Sequence changes in a nanobody designed against a HicB-like antitoxin

The starting design was a 123-residue nanobody modelled against a HicB-like antitoxin domain-containing protein, with its three binding loops (CDRs) spread across the target's strands and an adjoining helical surface.

Target sequence: MENKTFTAVIHREDNLFVAECPEVGTISQGASIDEALENLKEATELYLEDFPMPQTGKPFITTFDTVSHG

Starting nanobody: EVKLVESGGGLVQPGGSLRLSCAASGGNFSKYVMGWYRQTPGKQRDLVADILTERYTNYGDSVKGRFTISRDNTKNTVYLQMNSLKPEDTAVYYCARSAYGVLGSDYEPYAYWGQGTQVTVSS

Backbone model:
């Protein structure tokens, strides 16, 4: 039994949350962060059944802020 | 049960415009990538455009700049505005609800499909 880990990047867009899996390219959305994540997981699992991917190492994930407006 | 109903097809002269609509019922509409595909006899369906949100859209190269996809989640409807139509745009146009959620995908074996609407651009 294999356990594979994928990344979800989630952001708010208007009244919805958009979730993307950068390793696979699947995208979904939901009314909450948890819903968007669950929808993304479902879509990604279905895609991987037809297009399996080898698991690479876990990514290092961080954020940063920019200063704009000159 | 998921149902997709296309409308707005017809006969139009080259250079003309049409607006296709797809009304969705029987399921959660807003979470899915929705798309427009087209098919001529004897060929596979080709992706025309798909959309998750206004900021996440994709267009086939041959229609980019001429067609615009949009959606209204309050009406469970997706639209395709087709401008500057050419004879090569003649096809049956199908609305689809994607299962994979991959923008730009030409392979959707689990998608739900509408019945199609004919668009004919006569020269």
């Amino acid at each position: 039994m294999e356990n594979k880990t994928f990344t979800a990047v989630i952001h708010r867009e208007d009244n919805l949350f958009v979730a993307e899996c950068p390793e696979v390219g699947t995208i979904s959305q939901g009314a909450s962060i948890d819903e968007a994540l669950e929808n993304l997981k479902e879509a990604t699992e279905l895609y991987l059944e037809d297009f399996p991917m080898p698991q690479t190492g876990k990514p290092f994930i961080t954020t940063f802020d920019t200063v704009s407006h000159g | 049960e998921v149902k997709l109903v296309e409308s707005g097809g017809g006969l139009v002269q080259p250079g003309g415009s049409l607006r296709l609509s797809c009304a969705a019922s029987g399921g959660n509409f807003s979470k899915y990538v929705m798309g427009w595909y087209r098919q001529t006899p004897g060929k596979q369906r080709d992706l025309v455009a798909d959309i998750l949100t206004e900021r996440y859209t994709n267009y086939g190269d041959s229609v980019k700049g001429r067609f615009t996809i949009s959606r209204d989640n309050t009406k469970n409807t997706v639209y395709l505005q087709m401008n500057s139509l050419k004879p090569e745009d003649t096809a049956v146009y199908y609305c689809a609800r994607s299962a994979y959620g991959v923008l730009g995908s030409d392979y959707e074996p689990y998608a739900y499909w509408g019945q199609g609407t004919q668009v004919t651009v006569s020269s």

Residues are numbered sequentially along each chain, not by an antibody scheme. CDR1 reached the target's Ser28, Gln29 and Glu42, while CDR2 covered the strands around Glu13, Glu20 and Ile27. CDR3 paired its backbone with the target's Ile27 and lay against the hydrophobic patch of Leu46, Tyr47 and Phe51. All structures and outcomes were computed rather than measured, and real binding may differ. Each mutant was made from, and compared with, the best design so far, and only improvements were carried forward.

Y100V/V102S altered the binder's Tyr100, which covered the hydrophobic patch and hydrogen-bonded to Asp50, and its Val102, which touched Thr26 and Tyr47. The predicted effect on binding was detrimental. No reliable pose emerged, perhaps because the smaller side chains left the patch uncovered.

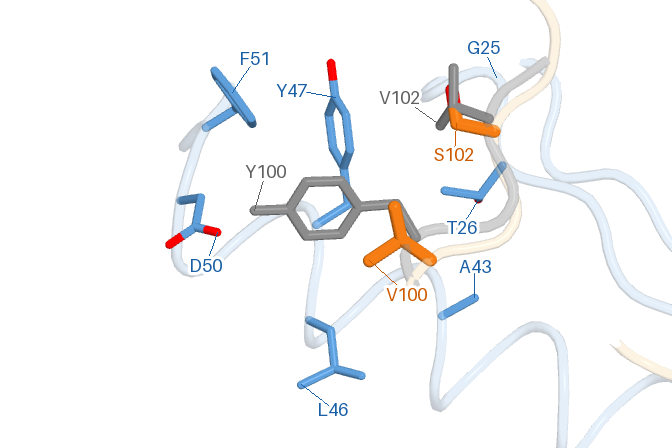
Y100V/V102S near target Thr26, Tyr47 and Asp50, with old side chains gray, new ones orange and target residues blue. Dashes in these pictures mark polar contacts in a single prediction; only those that persist from model to model count as bonds in the text.

Y56R replaced a CDR2 tyrosine that hydrogen-bonded to the target's His11 and Glu20 and rested on Val18 and Ile27. The change did not appreciably alter modelled binding. Arginine still touched Ile27 and formed salt bridges with Glu13 and Glu20, which may have offset the loss of ring packing and of the hydrogen bond from the binder's Thr53 to Glu13.

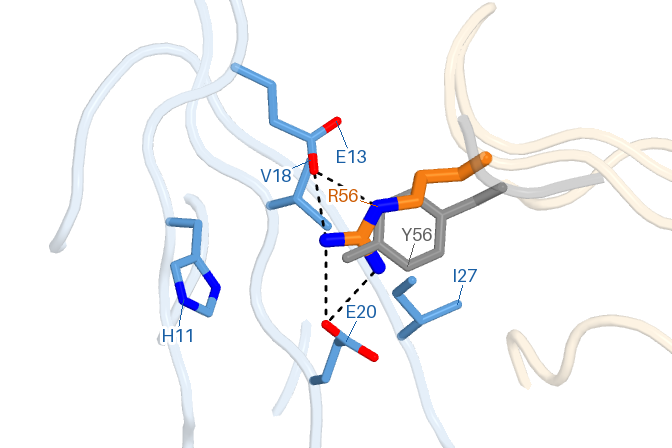
Y56R among target His11, Glu13, Glu20 and Ile27.

E54L/Y107F changed the binder's Glu54, which only grazed Glu13, and its Tyr107, which leaned on Phe51. For predicted binding, the pair was neutral. Neither new residue held a steady contact, although the binder's Leu103 now met Ile27, suggesting that both positions were peripheral.

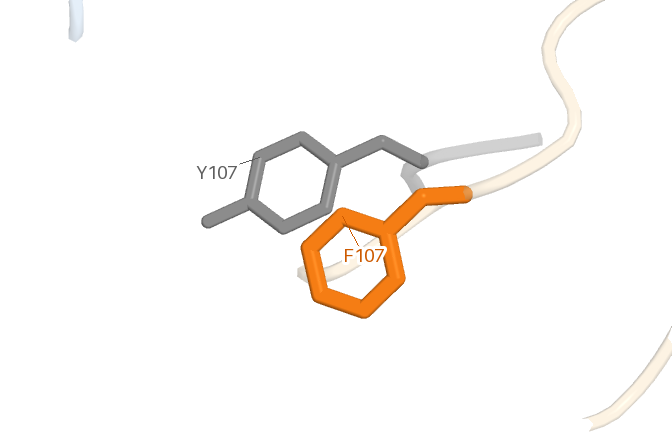
Y107F, with the old binder laid onto the new pose and no target residue close enough to draw.

L52G removed a CDR2 side chain lying across the target's Ile27, Ser28 and Gln29. The mutation weakened predicted binding. The nanobody could not be placed with confidence, probably because glycine offered the strand no side-chain packing and loosened the loop.

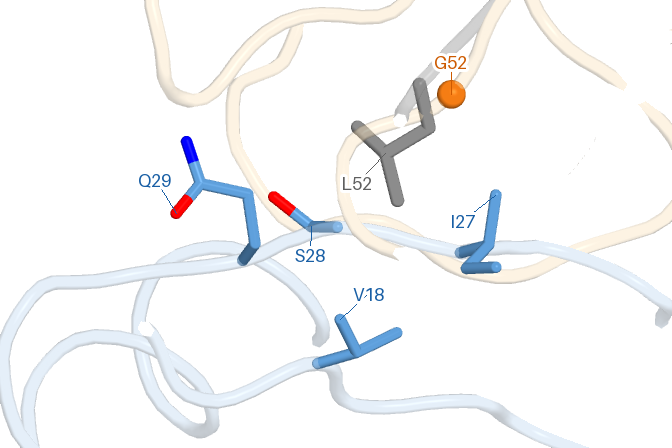
L52G laid onto the earlier pose, beside target Ile27, Ser28 and Gln29.

Y56H/V102T replaced the tyrosine bonded to the target's His11 and Glu20 and the valine against its Thr26 and Tyr47. Computed binding moved neither clearly up nor down. Histidine kept the packing on Val18 and Ile27 and hydrogen-bonded to Glu13, threonine kept valine's contacts, and the binder's Leu103 reached Ile27. Preserving a polar ring and a branched side chain apparently sufficed.

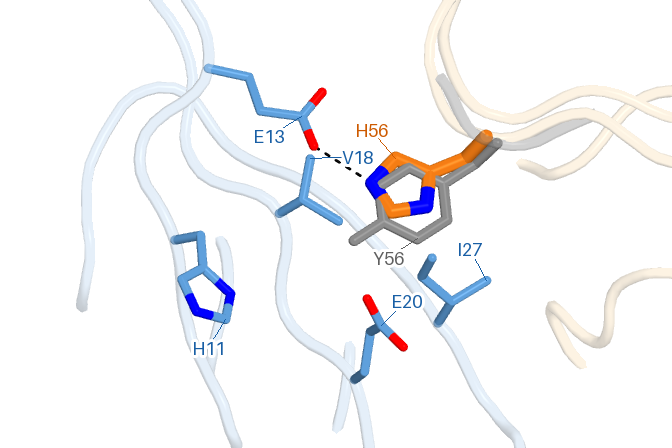
Y56H with target Glu13, Val18, Glu20 and Ile27.

S30R/Y56L changed CDR1's Ser30, whose backbone bonded to the target's Gln29, along with the same tyrosine over the strands. The expected effect on binding was unfavorable. The pose became uncertain. Leucine lacked the polar groups of tyrosine, arginine and histidine, but the bulky arginine at position 30 could equally have been responsible.

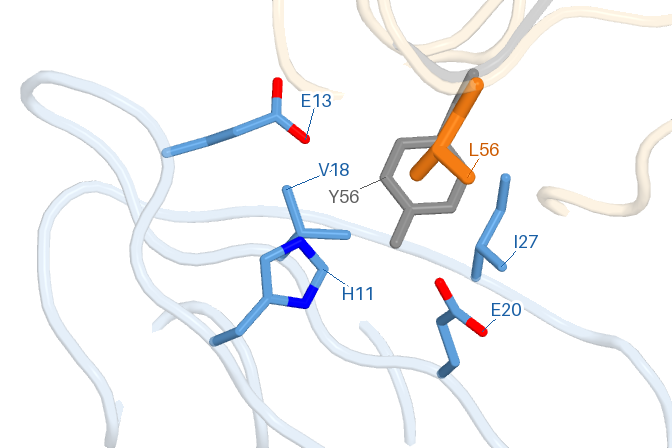
Y56L with target His11, Val18, Glu20 and Ile27.

A99D/V102I altered two CDR3 residues: Ala99, at the fringe of the target's Ala43 and Leu46, and Val102, against its Thr26 and Tyr47. The change boosted predicted binding, and this mutant became the best design so far. Asp99 stayed marginal, Ile102 kept valine's partners, and the binder's Leu103 gained contact with Ile27. The larger isoleucine may have filled the space better, although neither mutation was tested alone.

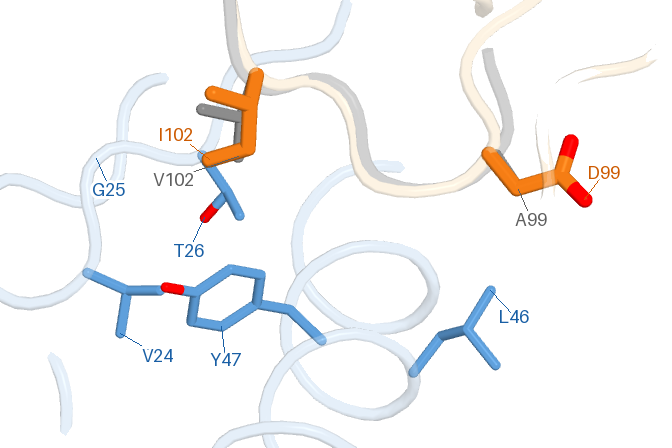
A99D/V102I near target Gly25, Thr26, Leu46 and Tyr47.

L52Q/Y110N replaced the leucine on the target's Ile27 to Gln29 stretch and CDR3's Tyr110, which by then touched and hydrogen-bonded to the target's Asp50. For modelled binding, the pair was strongly detrimental. No dependable complex resulted. As with L52G, lost hydrophobic packing was a plausible cause, though removing the tyrosine may have added to it.

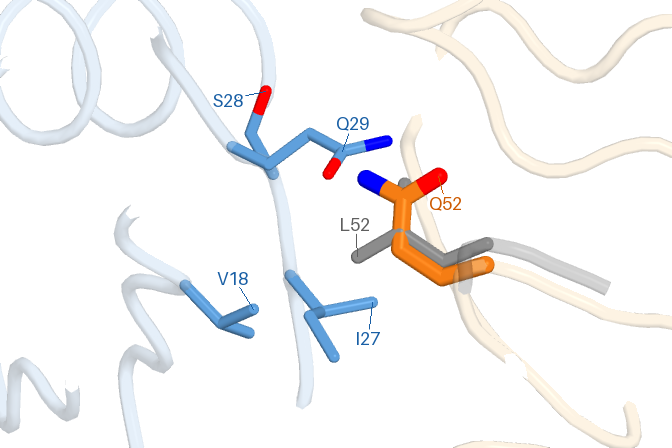
L52Q beside target Val18, Ile27, Ser28 and Gln29.

Y56F/Y100R removed the hydroxyl directed at the target's His11 and Glu20 and the ring covering its hydrophobic patch. The mutations greatly weakened predicted binding. The nanobody had no well-defined placement, which could reflect a charge forced onto nonpolar surface, the missing hydrogen bonds at position 56, or both.

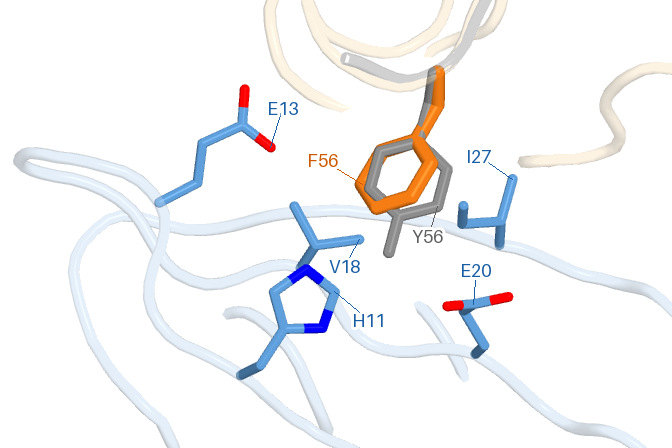
Y56F laid onto the earlier pose, near target His11, Val18 and Glu20.

K31N changed a CDR1 lysine that formed a salt bridge with the target's Glu42, lay against Asn39 and bonded through its backbone to Ser28. Computed binding moved sharply downward. No trustworthy pose remained. Asparagine is short and uncharged, so this single mutation suggested that lysine's reach and charge helped anchor the loop to the helix.

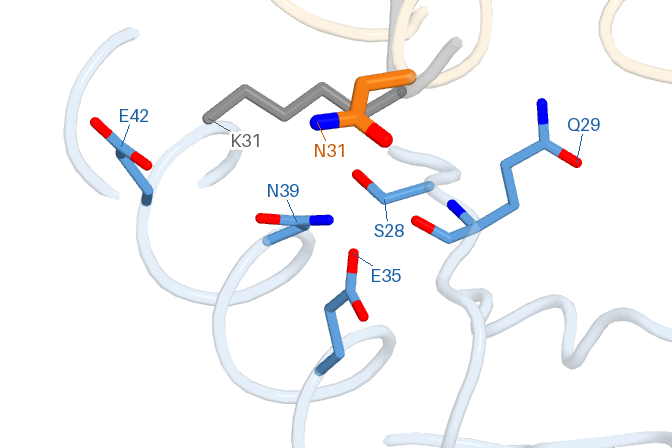
K31N facing target Ser28, Asn39 and Glu42.

S30L replaced the serine that held the target's Gln29 through a backbone hydrogen bond. The predicted effect on binding was favorable, and the mutation was kept. Leucine preserved that bond and added packing against the target's Leu16, Gln29 and Gly30. Elsewhere, the binder's Tyr56 gained contact with Glu13 and its Leu103 left Ile27. Burying previously unused surface probably explained the gain.

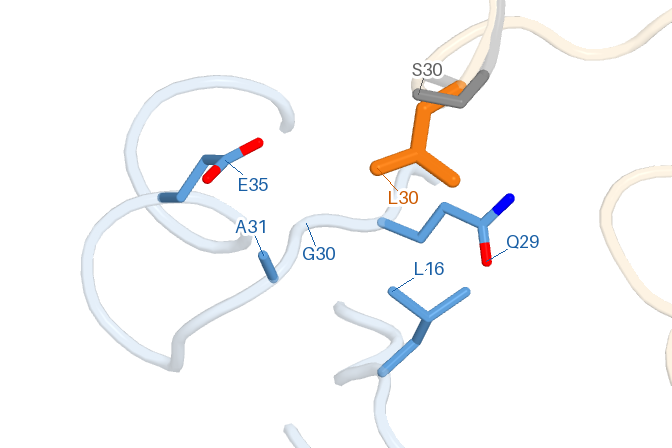
S30L beside target Leu16, Gln29 and Gly30.

L52F/Y56D changed the leucine along the target's Ile27 to Gln29 and the tyrosine bonded to its His11 and Glu20. The change severely impaired modelled binding. The arrangement of the complex was left unresolved. Phenylalanine may have crowded the strand, while aspartate would have brought negative charge close to the target's Glu13 and Glu20.

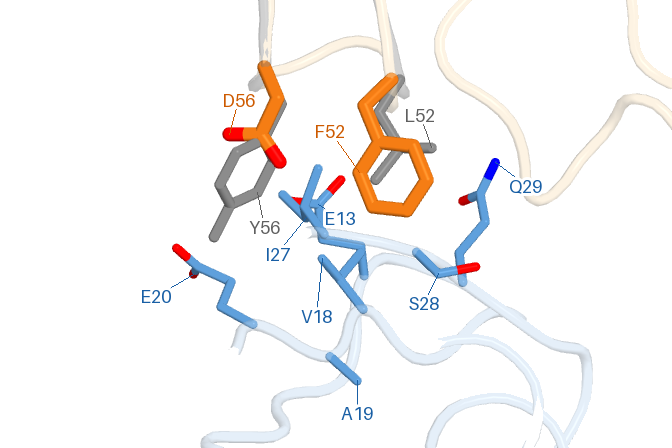
L52F/Y56D laid onto the earlier pose, near target Glu13, Glu20, Ile27 and Gln29.

G101I/Y110L replaced the CDR3 glycine paired backbone to backbone with the target's Ile27 and the tyrosine bonded to its Asp50. For expected binding, the combination was highly detrimental. No convincing pose was found. A branched side chain may have obstructed the close approach of the backbones, but its effect could not be separated from that of Y110L.

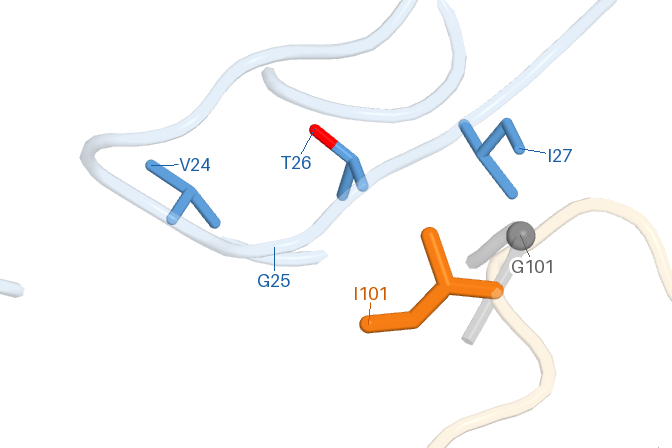
G101I along target Val24, Gly25, Thr26 and Ile27.

K31T/D99L altered the lysine paired with the target's Glu42 and the aspartate skirting its Ala43 and Leu46. The mutations markedly weakened predicted binding. The nanobody's position was again uncertain. Losing the salt bridge would fit the K31N result, although leucine at position 99 may also have contributed.

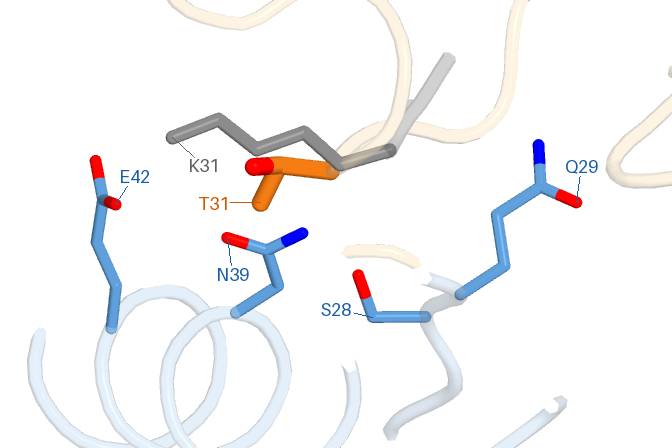
K31T near target Ser28, Gln29, Asn39 and Glu42.

N28T/T53S changed the binder's Asn28, which had no steady target contact, and its Thr53, which touched and hydrogen-bonded to Glu13. Computed binding moved upward, and both mutations were carried forward. Ser53 kept the hydrogen bond, Thr28 made no lasting contact, and the binder's Val33 and Leu103 settled against Ile27. Its Tyr56 lost the bond to His11 and the packing on Glu13 and Glu20. The loops may have reseated, but these mixed changes did not clearly explain the gain.

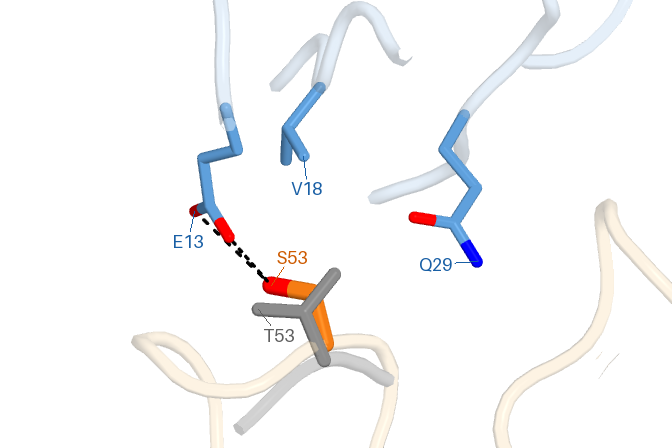
T53S with target Glu13, Val18 and Gln29.

L30S/K31H replaced the leucine against the target's Leu16, Gln29 and Gly30 and the lysine bridging to its Glu42. The change greatly impaired predicted binding. Both backbone hydrogen bonds survived, and histidine touched Gln29 and Asn39, but the leucine packing and salt bridge disappeared, as did the contacts of the binder's Val33 and Leu103 with Ile27. Backbone bonding apparently could not compensate for these side chains.

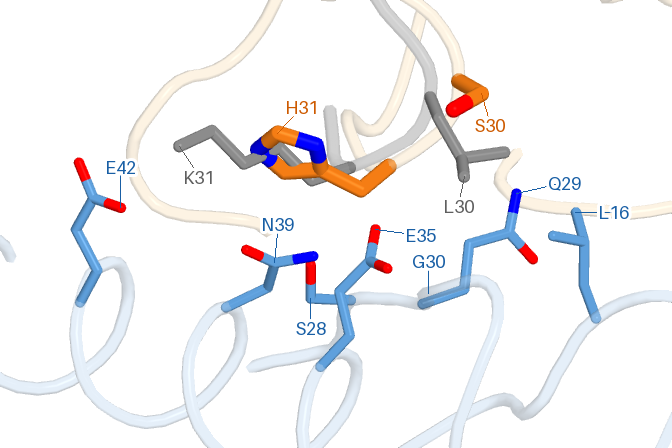
L30S/K31H near target Leu16, Gln29, Asn39 and Glu42.

P109H/Y110H changed CDR3's Pro109, which just brushed the target's Asp50, and Tyr110, which now rested on the target's Leu46. For modelled binding, the pair was neutral and was not kept. His109 met Phe51, His110 had no steady partner, and the binder's Tyr56 regained packing on Glu20. One peripheral contact seemed to have been traded for another.

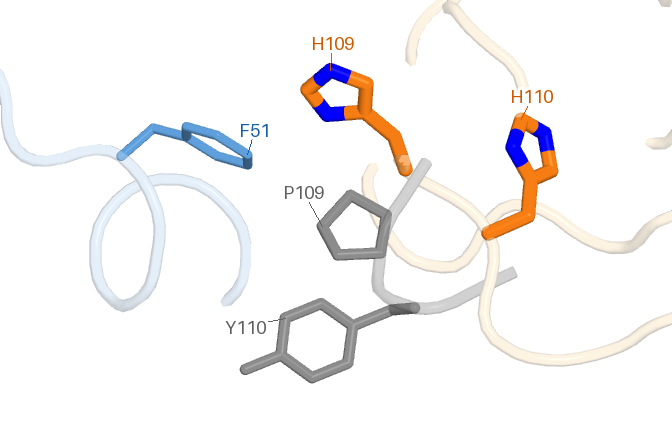
P109H/Y110H near target Phe51, with the old binder laid onto the new pose.

The best design overall carried N28T/S30L/T53S/A99D/V102I. It had a confidently modelled interface and was predicted to bind far better than the starting nanobody.

Final nanobody: EVKLVESGGGLVQPGGSLRLSCAASGGTFLKYVMGWYRQTPGKQRDLVADILSERYTNYGDSVKGRFTISRDNTKNTVYLQMNSLKPEDTAVYYCARSDYGILGSDYEPYAYWGQGTQVTVSS

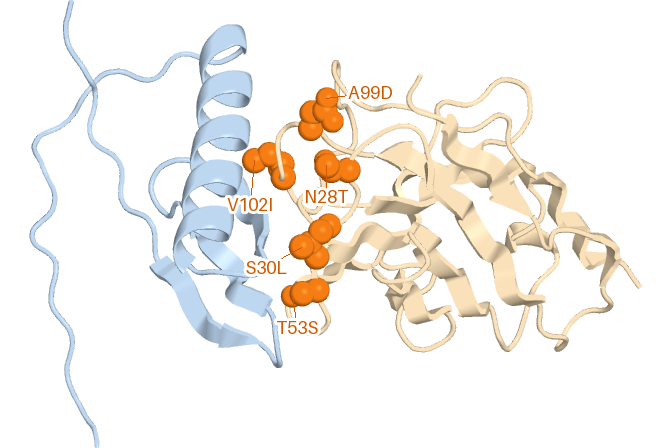
The final complex, with the target pale blue, the binder pale orange and side chains that differ from the start as orange spheres.

Taken together, the predictions favored a binder that followed the target's Ile27 to Gln29 strand with backbone hydrogen bonds and surrounded them with fitted aliphatic side chains: leucine at binder positions 30 and 52 and, less certainly, isoleucine at 102. The target's acidic residues were best met by lysine at 31, facing Glu42, a small hydroxyl side chain at 53, facing Glu13, and a residue at 56 able both to pack and to donate hydrogen bonds, whether tyrosine, histidine or arginine. Tyr100 on the hydrophobic patch and Gly101 against the strand also appeared worth preserving, although they were changed only alongside other residues. Binder positions 54, 107 and 109 tolerated the replacements tried. The predictions argued most directly against replacing Lys31 or stripping the side chain from Leu52 and, on the evidence of paired mutations, against a polar or aromatic residue at 52 and an acidic or purely nonpolar one at 56.